# Side-chain replacements in a nanobody against Sulfobacillus acylphosphatase

The target was acylphosphatase from Sulfobacillus: MSIKRYRVTVVGRVQGVGFRQSAWEVAQRYHISGWVRNCSDPSQVQLEIEGEQEQVSSFIEWLQHGPTFARVDHVYHEEMPVQGSSQFEIRR

The starting nanobody, numbered sequentially along its chain, was: ELQLVESGGGLVQAGGSLTVSCAASGRTFRILEVGWSRQAPGKERELVAGIPGGGDLEYADTVKGRFTISRDNAKNTLYLQMNSLKPEDTAMYYCAAVTIDEDDEDTLYWGQGTQVTVSG

Modelled complex:
């Protein structure tokens, strides 16, 4: 079992759809730590996610669709060093 | 906090019509998007119809031409008129809304649902 951390950018109709709240709820379910925020580009949401590899992969799979009213066009992710985050935060 | 209460569900024969409604109440804030989803037994919840902020009405392909979503902003009420109902439309119907507050926090709210059962 290995802990992984990714920086993720979600592109689409993804702001103003409850995306950050929904991501927080999914993060609790998969024991993901990190954060989510709306980018200044209104078509983008950015995250950092950290957790066990399989649960991080499941979270990324959920990001392909997002919450009900979202339209996700692309999900980009890059692995980054683990930081030991203990909770998942919604940032502004 | 927004509260969403659905009503108008019931039992209807195939080919019949039914209107469900969703009343919104709670704190004053801006509603960005509203819609209806449904969940049939053993299936995932699916979007049925939506009124996106600034966009055209959206309908699932399986309901196009049969269902009409509308809203009455004066009454804070969302409607779904369902015509030519089929047994496949049997599901719990959920109202959903996205709000934004003064701090630019967008929140997705769900109602408890109203059951629509189509027999025959």

All structures and binding outcomes were predicted from computer models of the interface, and none was measured.

## Round 1: p.Val98Ala

Val98, in the binder's CDR3, rested against target Val17 and Phe69. Introduced into the starting design, which served as the first baseline, p.Val98Ala produced a large loss in predicted binding. The variant could not be placed reliably on the target. Valine's branched side chain probably filled a hydrophobic space between two target loops that alanine was too small to span.

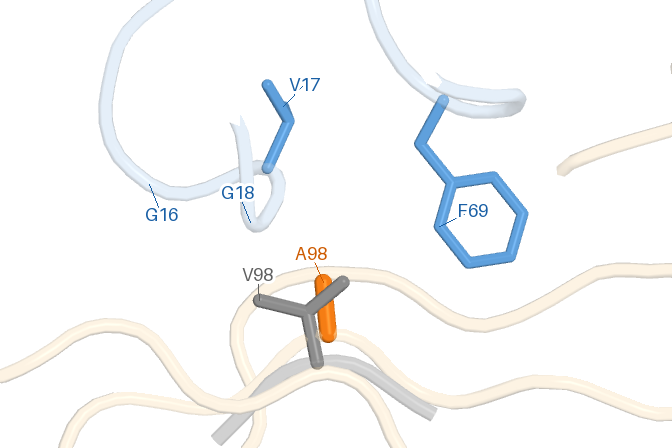
The p.Val98Ala site, with the old side chain in gray, the new one in orange, and target Gly16, Val17, Gly18 and Phe69 in blue. These views use one predicted model apiece and draw its polar contacts as dashes; the discussion ignores those that don't recur across predictions.

## Round 2: p.Pro52Ile

Pro52, in CDR2, only grazed target Arg13. As a result of p.Pro52Ile, predicted affinity increased, and the variant became the baseline.

Isoleucine made equally little contact with Arg13, so its own contacts did not explain the gain. Elsewhere, binder Ser37 gained a hydrogen bond to target Thr68 and binder Leu108 settled against that threonine, while binder Asp103 stopped packing against target Arg92. The nanobody may have seated itself a little differently.

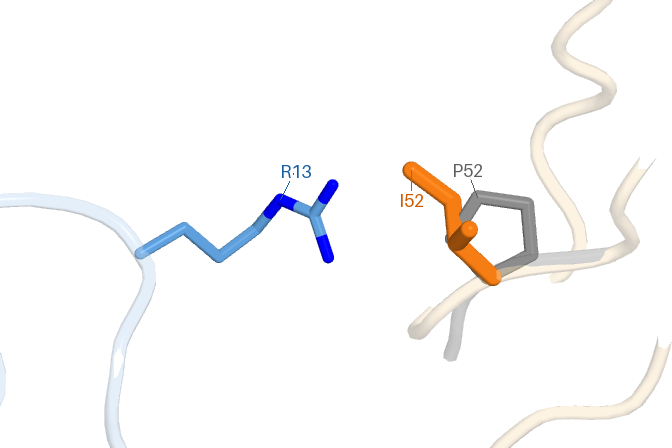
The p.Pro52Ile site beside target Arg13.

## Round 3: p.Asp106Lys

Asp106, in CDR3, hydrogen-bonded to the backbone of target Gly16, Val17 and Gly18, lay against both glycines, and formed a salt bridge with target Arg20. In the predictions, the p.Asp106Lys variant seemed to bind far less strongly than the baseline.

No dependable binding arrangement emerged. A glycine-rich loop beside an arginine is a typical site for an anion, and a long, positive lysine was presumably mismatched in both shape and charge.

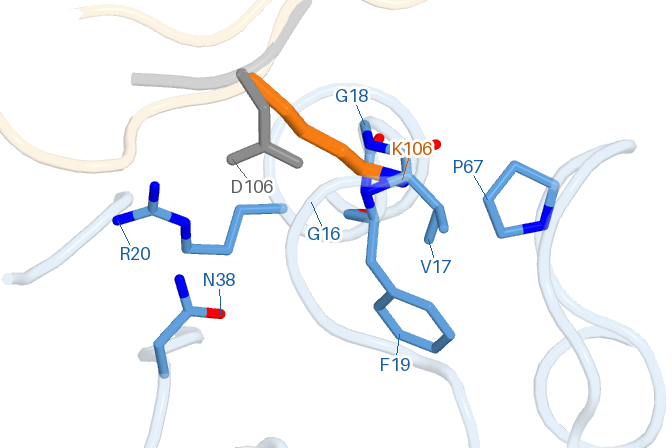
The p.Asp106Lys variant laid onto the earlier design's pose, with target Gly16 through Arg20, Asn38 and Pro67.

## Round 4: p.Leu108Gln

Leu108, in CDR3, packed against target Thr68 and Phe69 and made a backbone hydrogen bond to target Gln21. The p.Leu108Gln replacement was likely a major setback for modelled binding.

Glutamine merely brushed target Val17, Pro67, Thr68 and Phe69. Binder Ser37 lost its hydrogen bond to target Thr68, which now met binder Leu47. A polar amide was probably a poor substitute for leucine on this largely nonpolar patch.

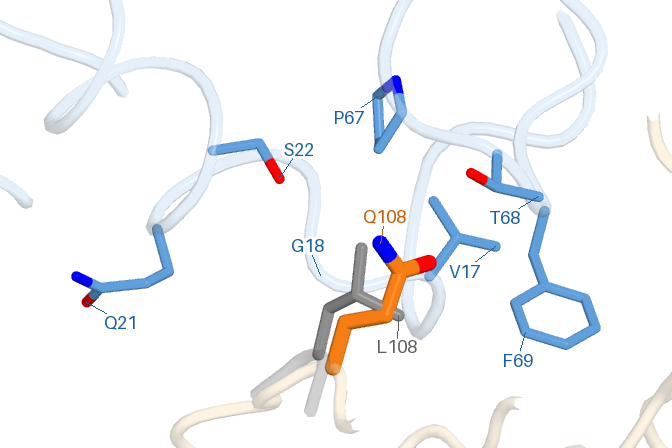
The p.Leu108Gln site among target residues including Val17, Gln21, Pro67, Thr68 and Phe69.

## Round 5: p.Ala96Tyr

Ala96, at the base of CDR3, lay against target Phe69. Introduced into the baseline, p.Ala96Tyr produced a steep loss in computed binding. Modelling gave no trustworthy complex from which to read new contacts. The space beside the target's aromatic ring was probably too confined to admit a second ring.

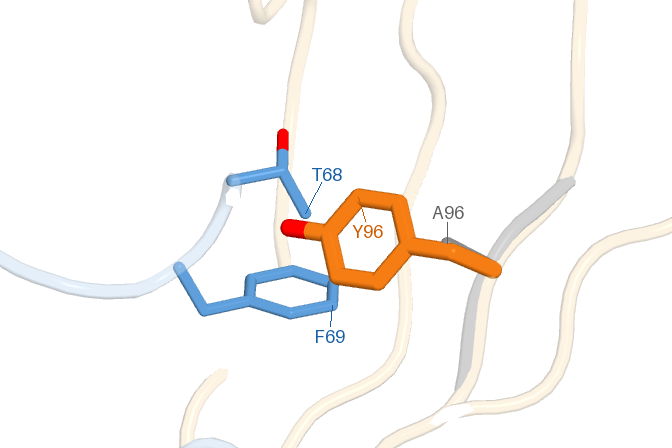
The p.Ala96Tyr variant superimposed on the earlier design's pose, with target Thr68 and Phe69.

## Round 6: p.Glu33Trp

Glu33, in CDR1, formed a salt bridge with target Arg13 and leaned on target Phe69. As a result of p.Glu33Trp, predicted affinity decreased sharply. The variant had no well-defined position on the target. Both charge and size had changed, but one plausible cause was that the bulky indole crowded the approach to Phe69.

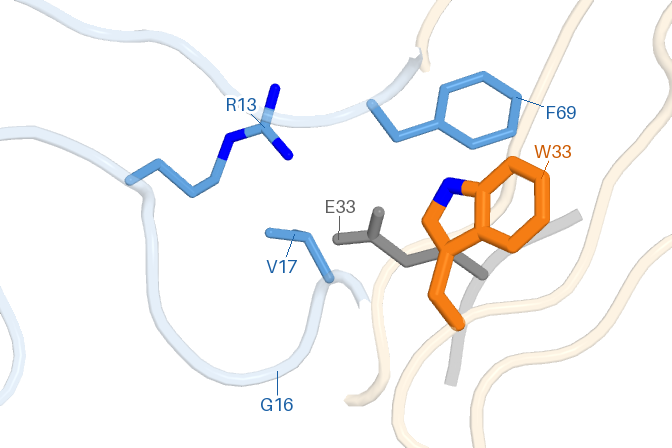
The p.Glu33Trp site with target Arg13, Gly16, Val17 and Phe69.

## Round 7: p.Glu33Ala

Binder Glu33, still paired with target Arg13 and touching target Phe69 in the baseline, was next replaced by alanine. The p.Glu33Ala variant was predicted to bind more strongly than the baseline and took its place.

Alanine gave up the salt bridge but kept the contact with Phe69. Binder Ile52 now reached that ring too, while binder Asp103 lost its backbone hydrogen bond to target Arg92. Together with the tryptophan result, this suggested that room for close packing mattered more here than the ion pair.

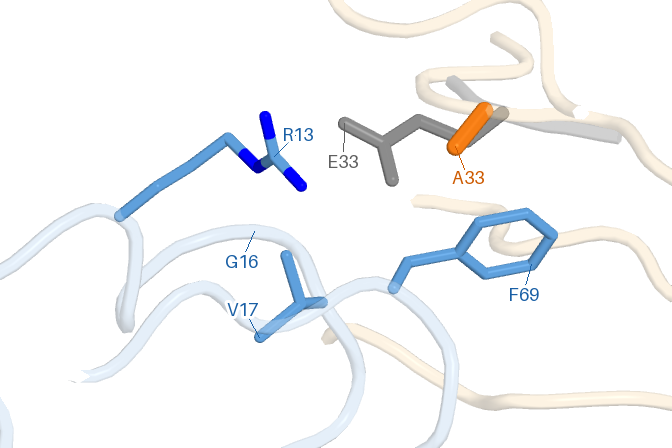
The p.Glu33Ala site with target Arg13, Gly16, Val17 and Phe69.

## Round 8: p.Leu32Ser

Leu32, in CDR1, rested on target Gly16. For predicted binding, p.Leu32Ser was likely a wash, and leucine was retained. Serine formed a hydrogen bond to the backbone of the same glycine. Because glycine leaves its main chain accessible, a small polar contact may have made up for the lost packing.

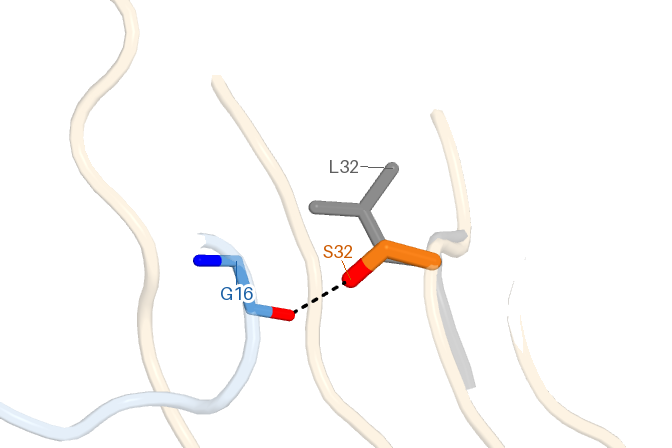
The p.Leu32Ser site beside target Gly16.

## Round 9: p.Ala97Trp

Ala97, in CDR3, made only glancing contact with target Phe69. Introduced into the baseline, p.Ala97Trp produced no net change in modelled binding and was not kept. Tryptophan likewise scarcely reached the ring. This side chain probably pointed away from the interface, which would explain why bulk was tolerated here but not at neighbouring position 96.

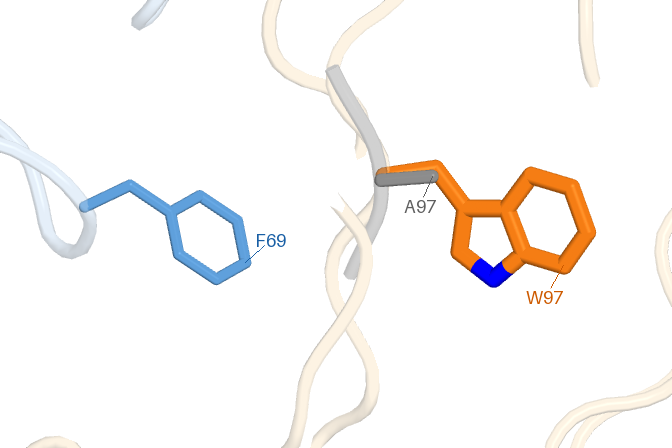
The p.Ala97Trp site with target Phe69.

## Round 10: p.Asp106Phe

Binder Asp106 still held the target backbone from Gly16 to Gly18 and paired with target Arg20. As a result of p.Asp106Phe, computed affinity decreased greatly. No credible bound orientation was obtained. Phenylalanine offered neither side-chain hydrogen-bond acceptors nor a negative charge, and its hydrophobic surface was apparently no compensation in this polar site.

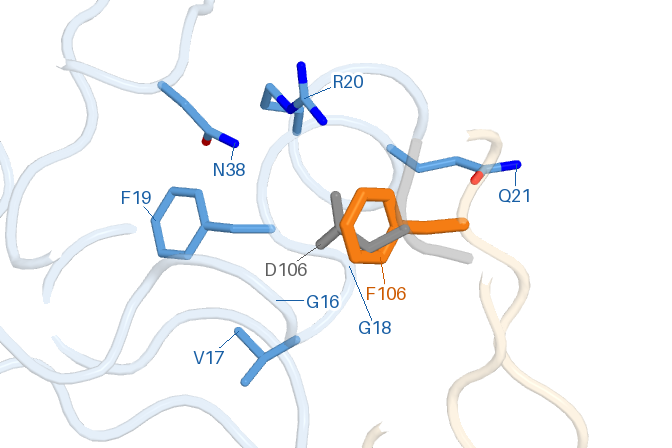
The p.Asp106Phe site with target Gly16 through Gln21 and Asn38.

## Round 11: p.Val34Met

Val34, in CDR1, lay just within reach of target Phe69. In the models, the p.Val34Met variant seemed to bind about as strongly as the baseline, which stayed unchanged. Methionine's contact with the ring remained marginal, so its extra length probably added no useful surface to the interface.

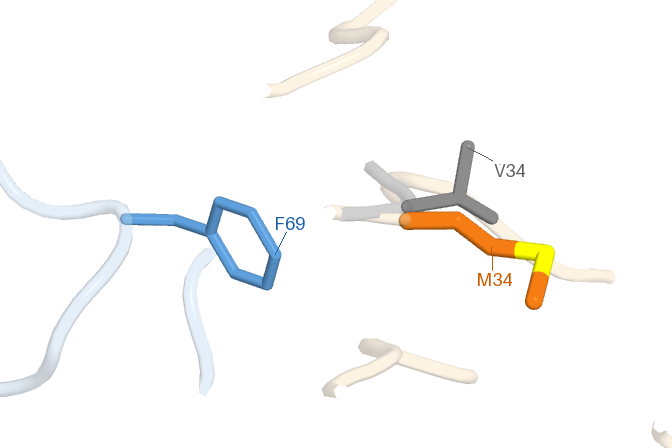
The p.Val34Met site with target Phe69.

## Round 12: p.Leu32Asp

Binder Leu32, lying against target Gly16, was this time exchanged for an acid. The p.Leu32Asp replacement was likely a setback for predicted affinity.

Aspartate hardly touched the glycine, reproducing neither leucine's packing nor serine's hydrogen bond. Its charge may also have been unwelcome beside a target loop already occupied by the carboxylate of binder Asp106.

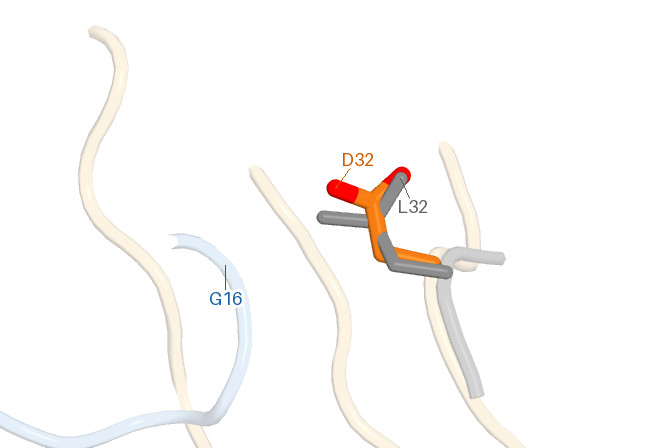
The p.Leu32Asp site beside target Gly16.

## Round 13: p.Glu105Asp

Glu105, in CDR3, had paired with target Arg92 in the starting design, but in the current baseline it only skimmed target Arg20. Introduced into that baseline, p.Glu105Asp produced a gain in predicted binding and was carried forward.

Aspartate formed a salt bridge with target Arg92. Since the charge was unchanged, the benefit may have come from how the shorter side chain fitted the binder loop and its surroundings.

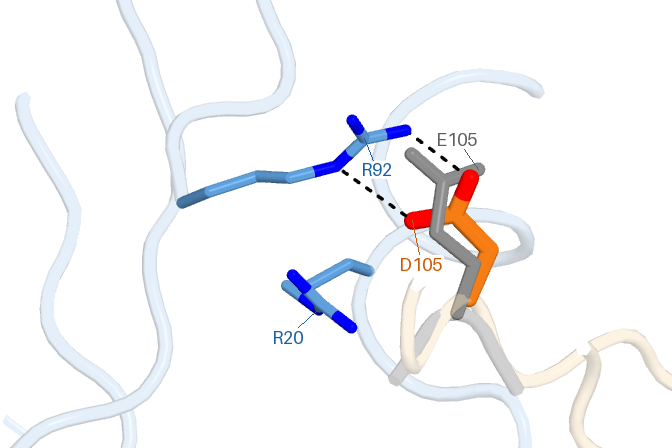
The p.Glu105Asp site with target Arg20 and Arg92.

## Round 14: p.Ile52Asp

Binder Ile52 by now packed against both Arg13 and Phe69 of the target. As a result of p.Ile52Asp, modelled affinity decreased. Aspartate made no persistent contact with the target, even with the arginine nearby. The position appeared to favor a nonpolar side chain that could reach the aromatic ring over a nominally complementary charge.

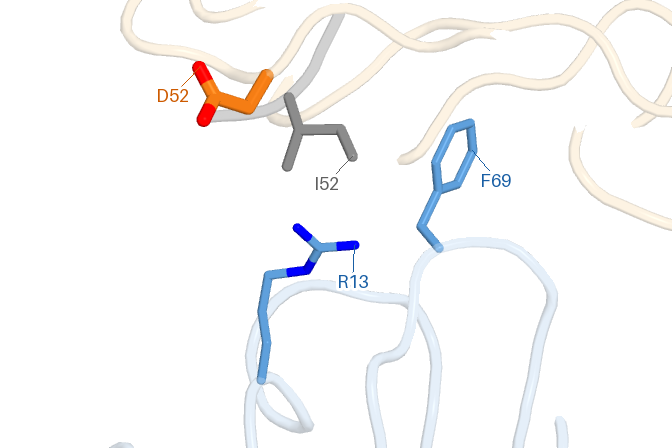
The p.Ile52Asp site with target Arg13 and Phe69.

## Round 15: p.Ala96Asp

Binder Ala96 still sat against target Phe69. The p.Ala96Asp variant seemed, by prediction, to bind about as strongly as the baseline, and alanine stayed.

Aspartate packed against target Thr68 and Phe69. Target Thr68 gained contact with binder Leu47 but lost its contacts with binder Ser37 and Trp110, and binder Ile52 no longer rested on target Arg13. These shifts may have cancelled out. Given the tyrosine result, size looked like a tighter constraint here than polarity.

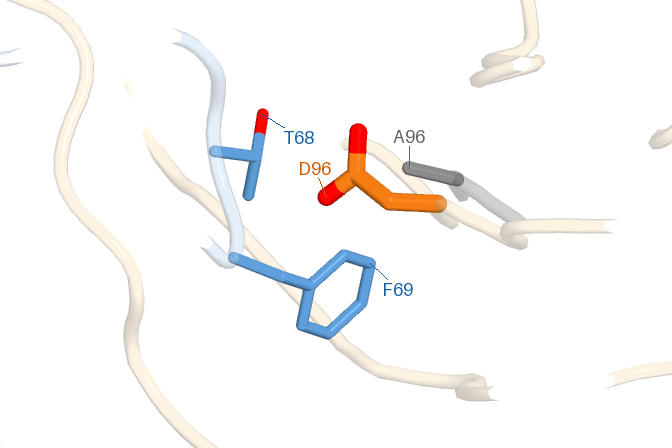
The p.Ala96Asp site with target Thr68 and Phe69.

## Round 16: p.Asp105Gln

Binder Asp105 formed a salt bridge with target Arg92. The p.Asp105Gln replacement was likely a wash for computed binding and was not adopted.

Glutamine made only faint contact with target Arg20, Ile90 and Arg92. Losing the salt bridge had no evident cost, so that interaction alone could not explain aspartate's earlier advantage over glutamate.

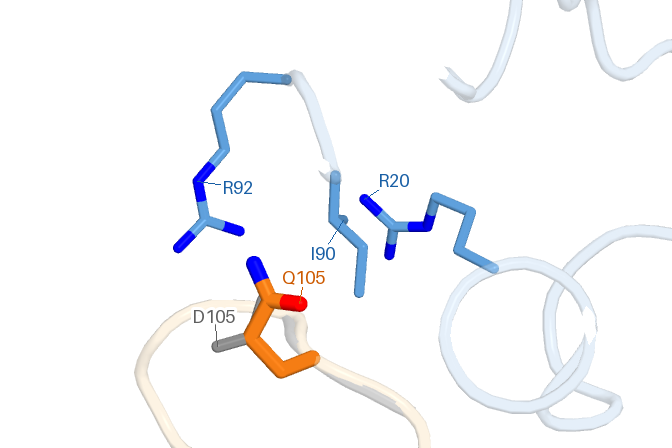
The p.Asp105Gln site with target Arg20, Ile90 and Arg92.

## Round 17: p.Asp106Thr

Binder Asp106, engaged with the target's Gly16 to Gly18 backbone and Arg20, was replaced by a neutral residue of similar size. Introduced into the baseline, p.Asp106Thr produced a large loss in predicted binding.

Threonine only grazed target Gly18 and Gln21. Target Thr68 also lost its contacts with binder Ser37 and Leu108 while gaining one with binder Leu47. Alongside lysine and phenylalanine, this result implied that the site needed the carboxylate itself.

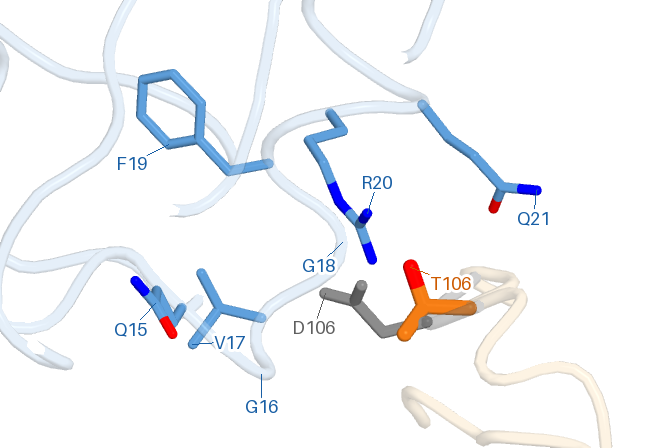
The p.Asp106Thr site with target Gln15 through Gln21.

## Round 18: p.Leu108Asp

Binder Leu108 lay against target Thr68 and Phe69 and kept its backbone hydrogen bond to target Gln21. As a result of p.Leu108Asp, expected affinity fell steeply. The complex could not be modelled with confidence. As with glutamine, lost hydrophobic packing was the probable cause, perhaps compounded by the cost of burying a charge.

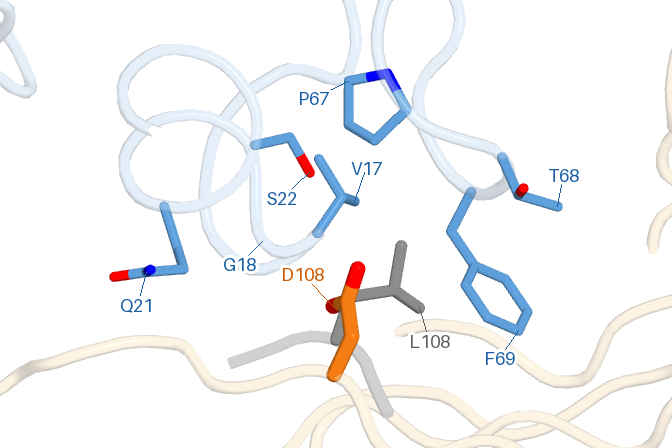
The p.Leu108Asp site among target residues including Val17, Gln21, Ser22, Thr68 and Phe69.

## The highest-ranked design

The best design carried p.Glu33Ala, p.Pro52Ile and p.Glu105Asp. It ranked far above the start in predicted binding, and its interface was modelled with confidence.

Its sequence was: ELQLVESGGGLVQAGGSLTVSCAASGRTFRILAVGWSRQAPGKERELVAGIIGGGDLEYADTVKGRFTISRDNAKNTLYLQMNSLKPEDTAMYYCAAVTIDEDDDDTLYWGQGTQVTVSG

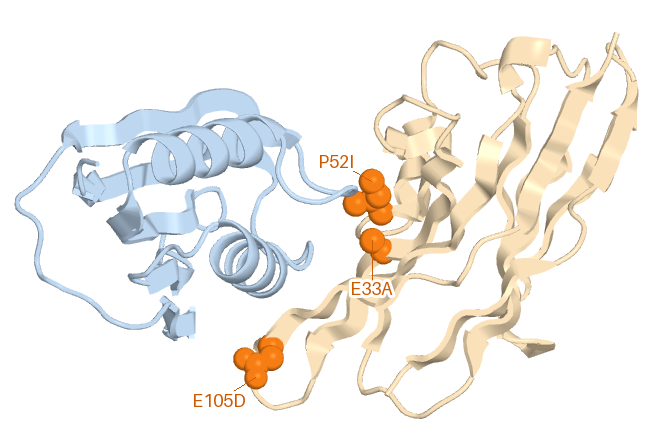
The whole final complex, with the target in pale blue, the binder in pale orange, and the side chains that differ from the start as orange spheres.

## What the predictions favored

The predictions favored a binder that engaged two features of the target. The first was the Gly16 to Gly18 loop with nearby Arg20, which called for aspartate at binder position 106. The second was the patch formed by target Phe69, Val17 and Thr68, which suited aliphatic side chains at binder Ile52, Val98 and Leu108 and compact ones at positions 33 and 96. Framework Ser37, Leu47 and Trp110 also met this patch, while binder Glu58 and Asp104 engaged target Arg13 and Arg20 respectively, but none of these binder residues was varied.

Other binder positions were more permissive. Position 32 accepted leucine or serine, position 105 accepted aspartate or glutamine, and the larger residues tried at 34 and 97 made little difference.

On the binder, the predictions argued against replacing Asp106, shrinking Val98, placing large aromatic rings at 33 or 96, making 108 polar, or putting aspartate at 32 or 52. They favored a carboxylate where the target's backbone and an arginine could hold it together, and close, uncrowded nonpolar packing around target Phe69.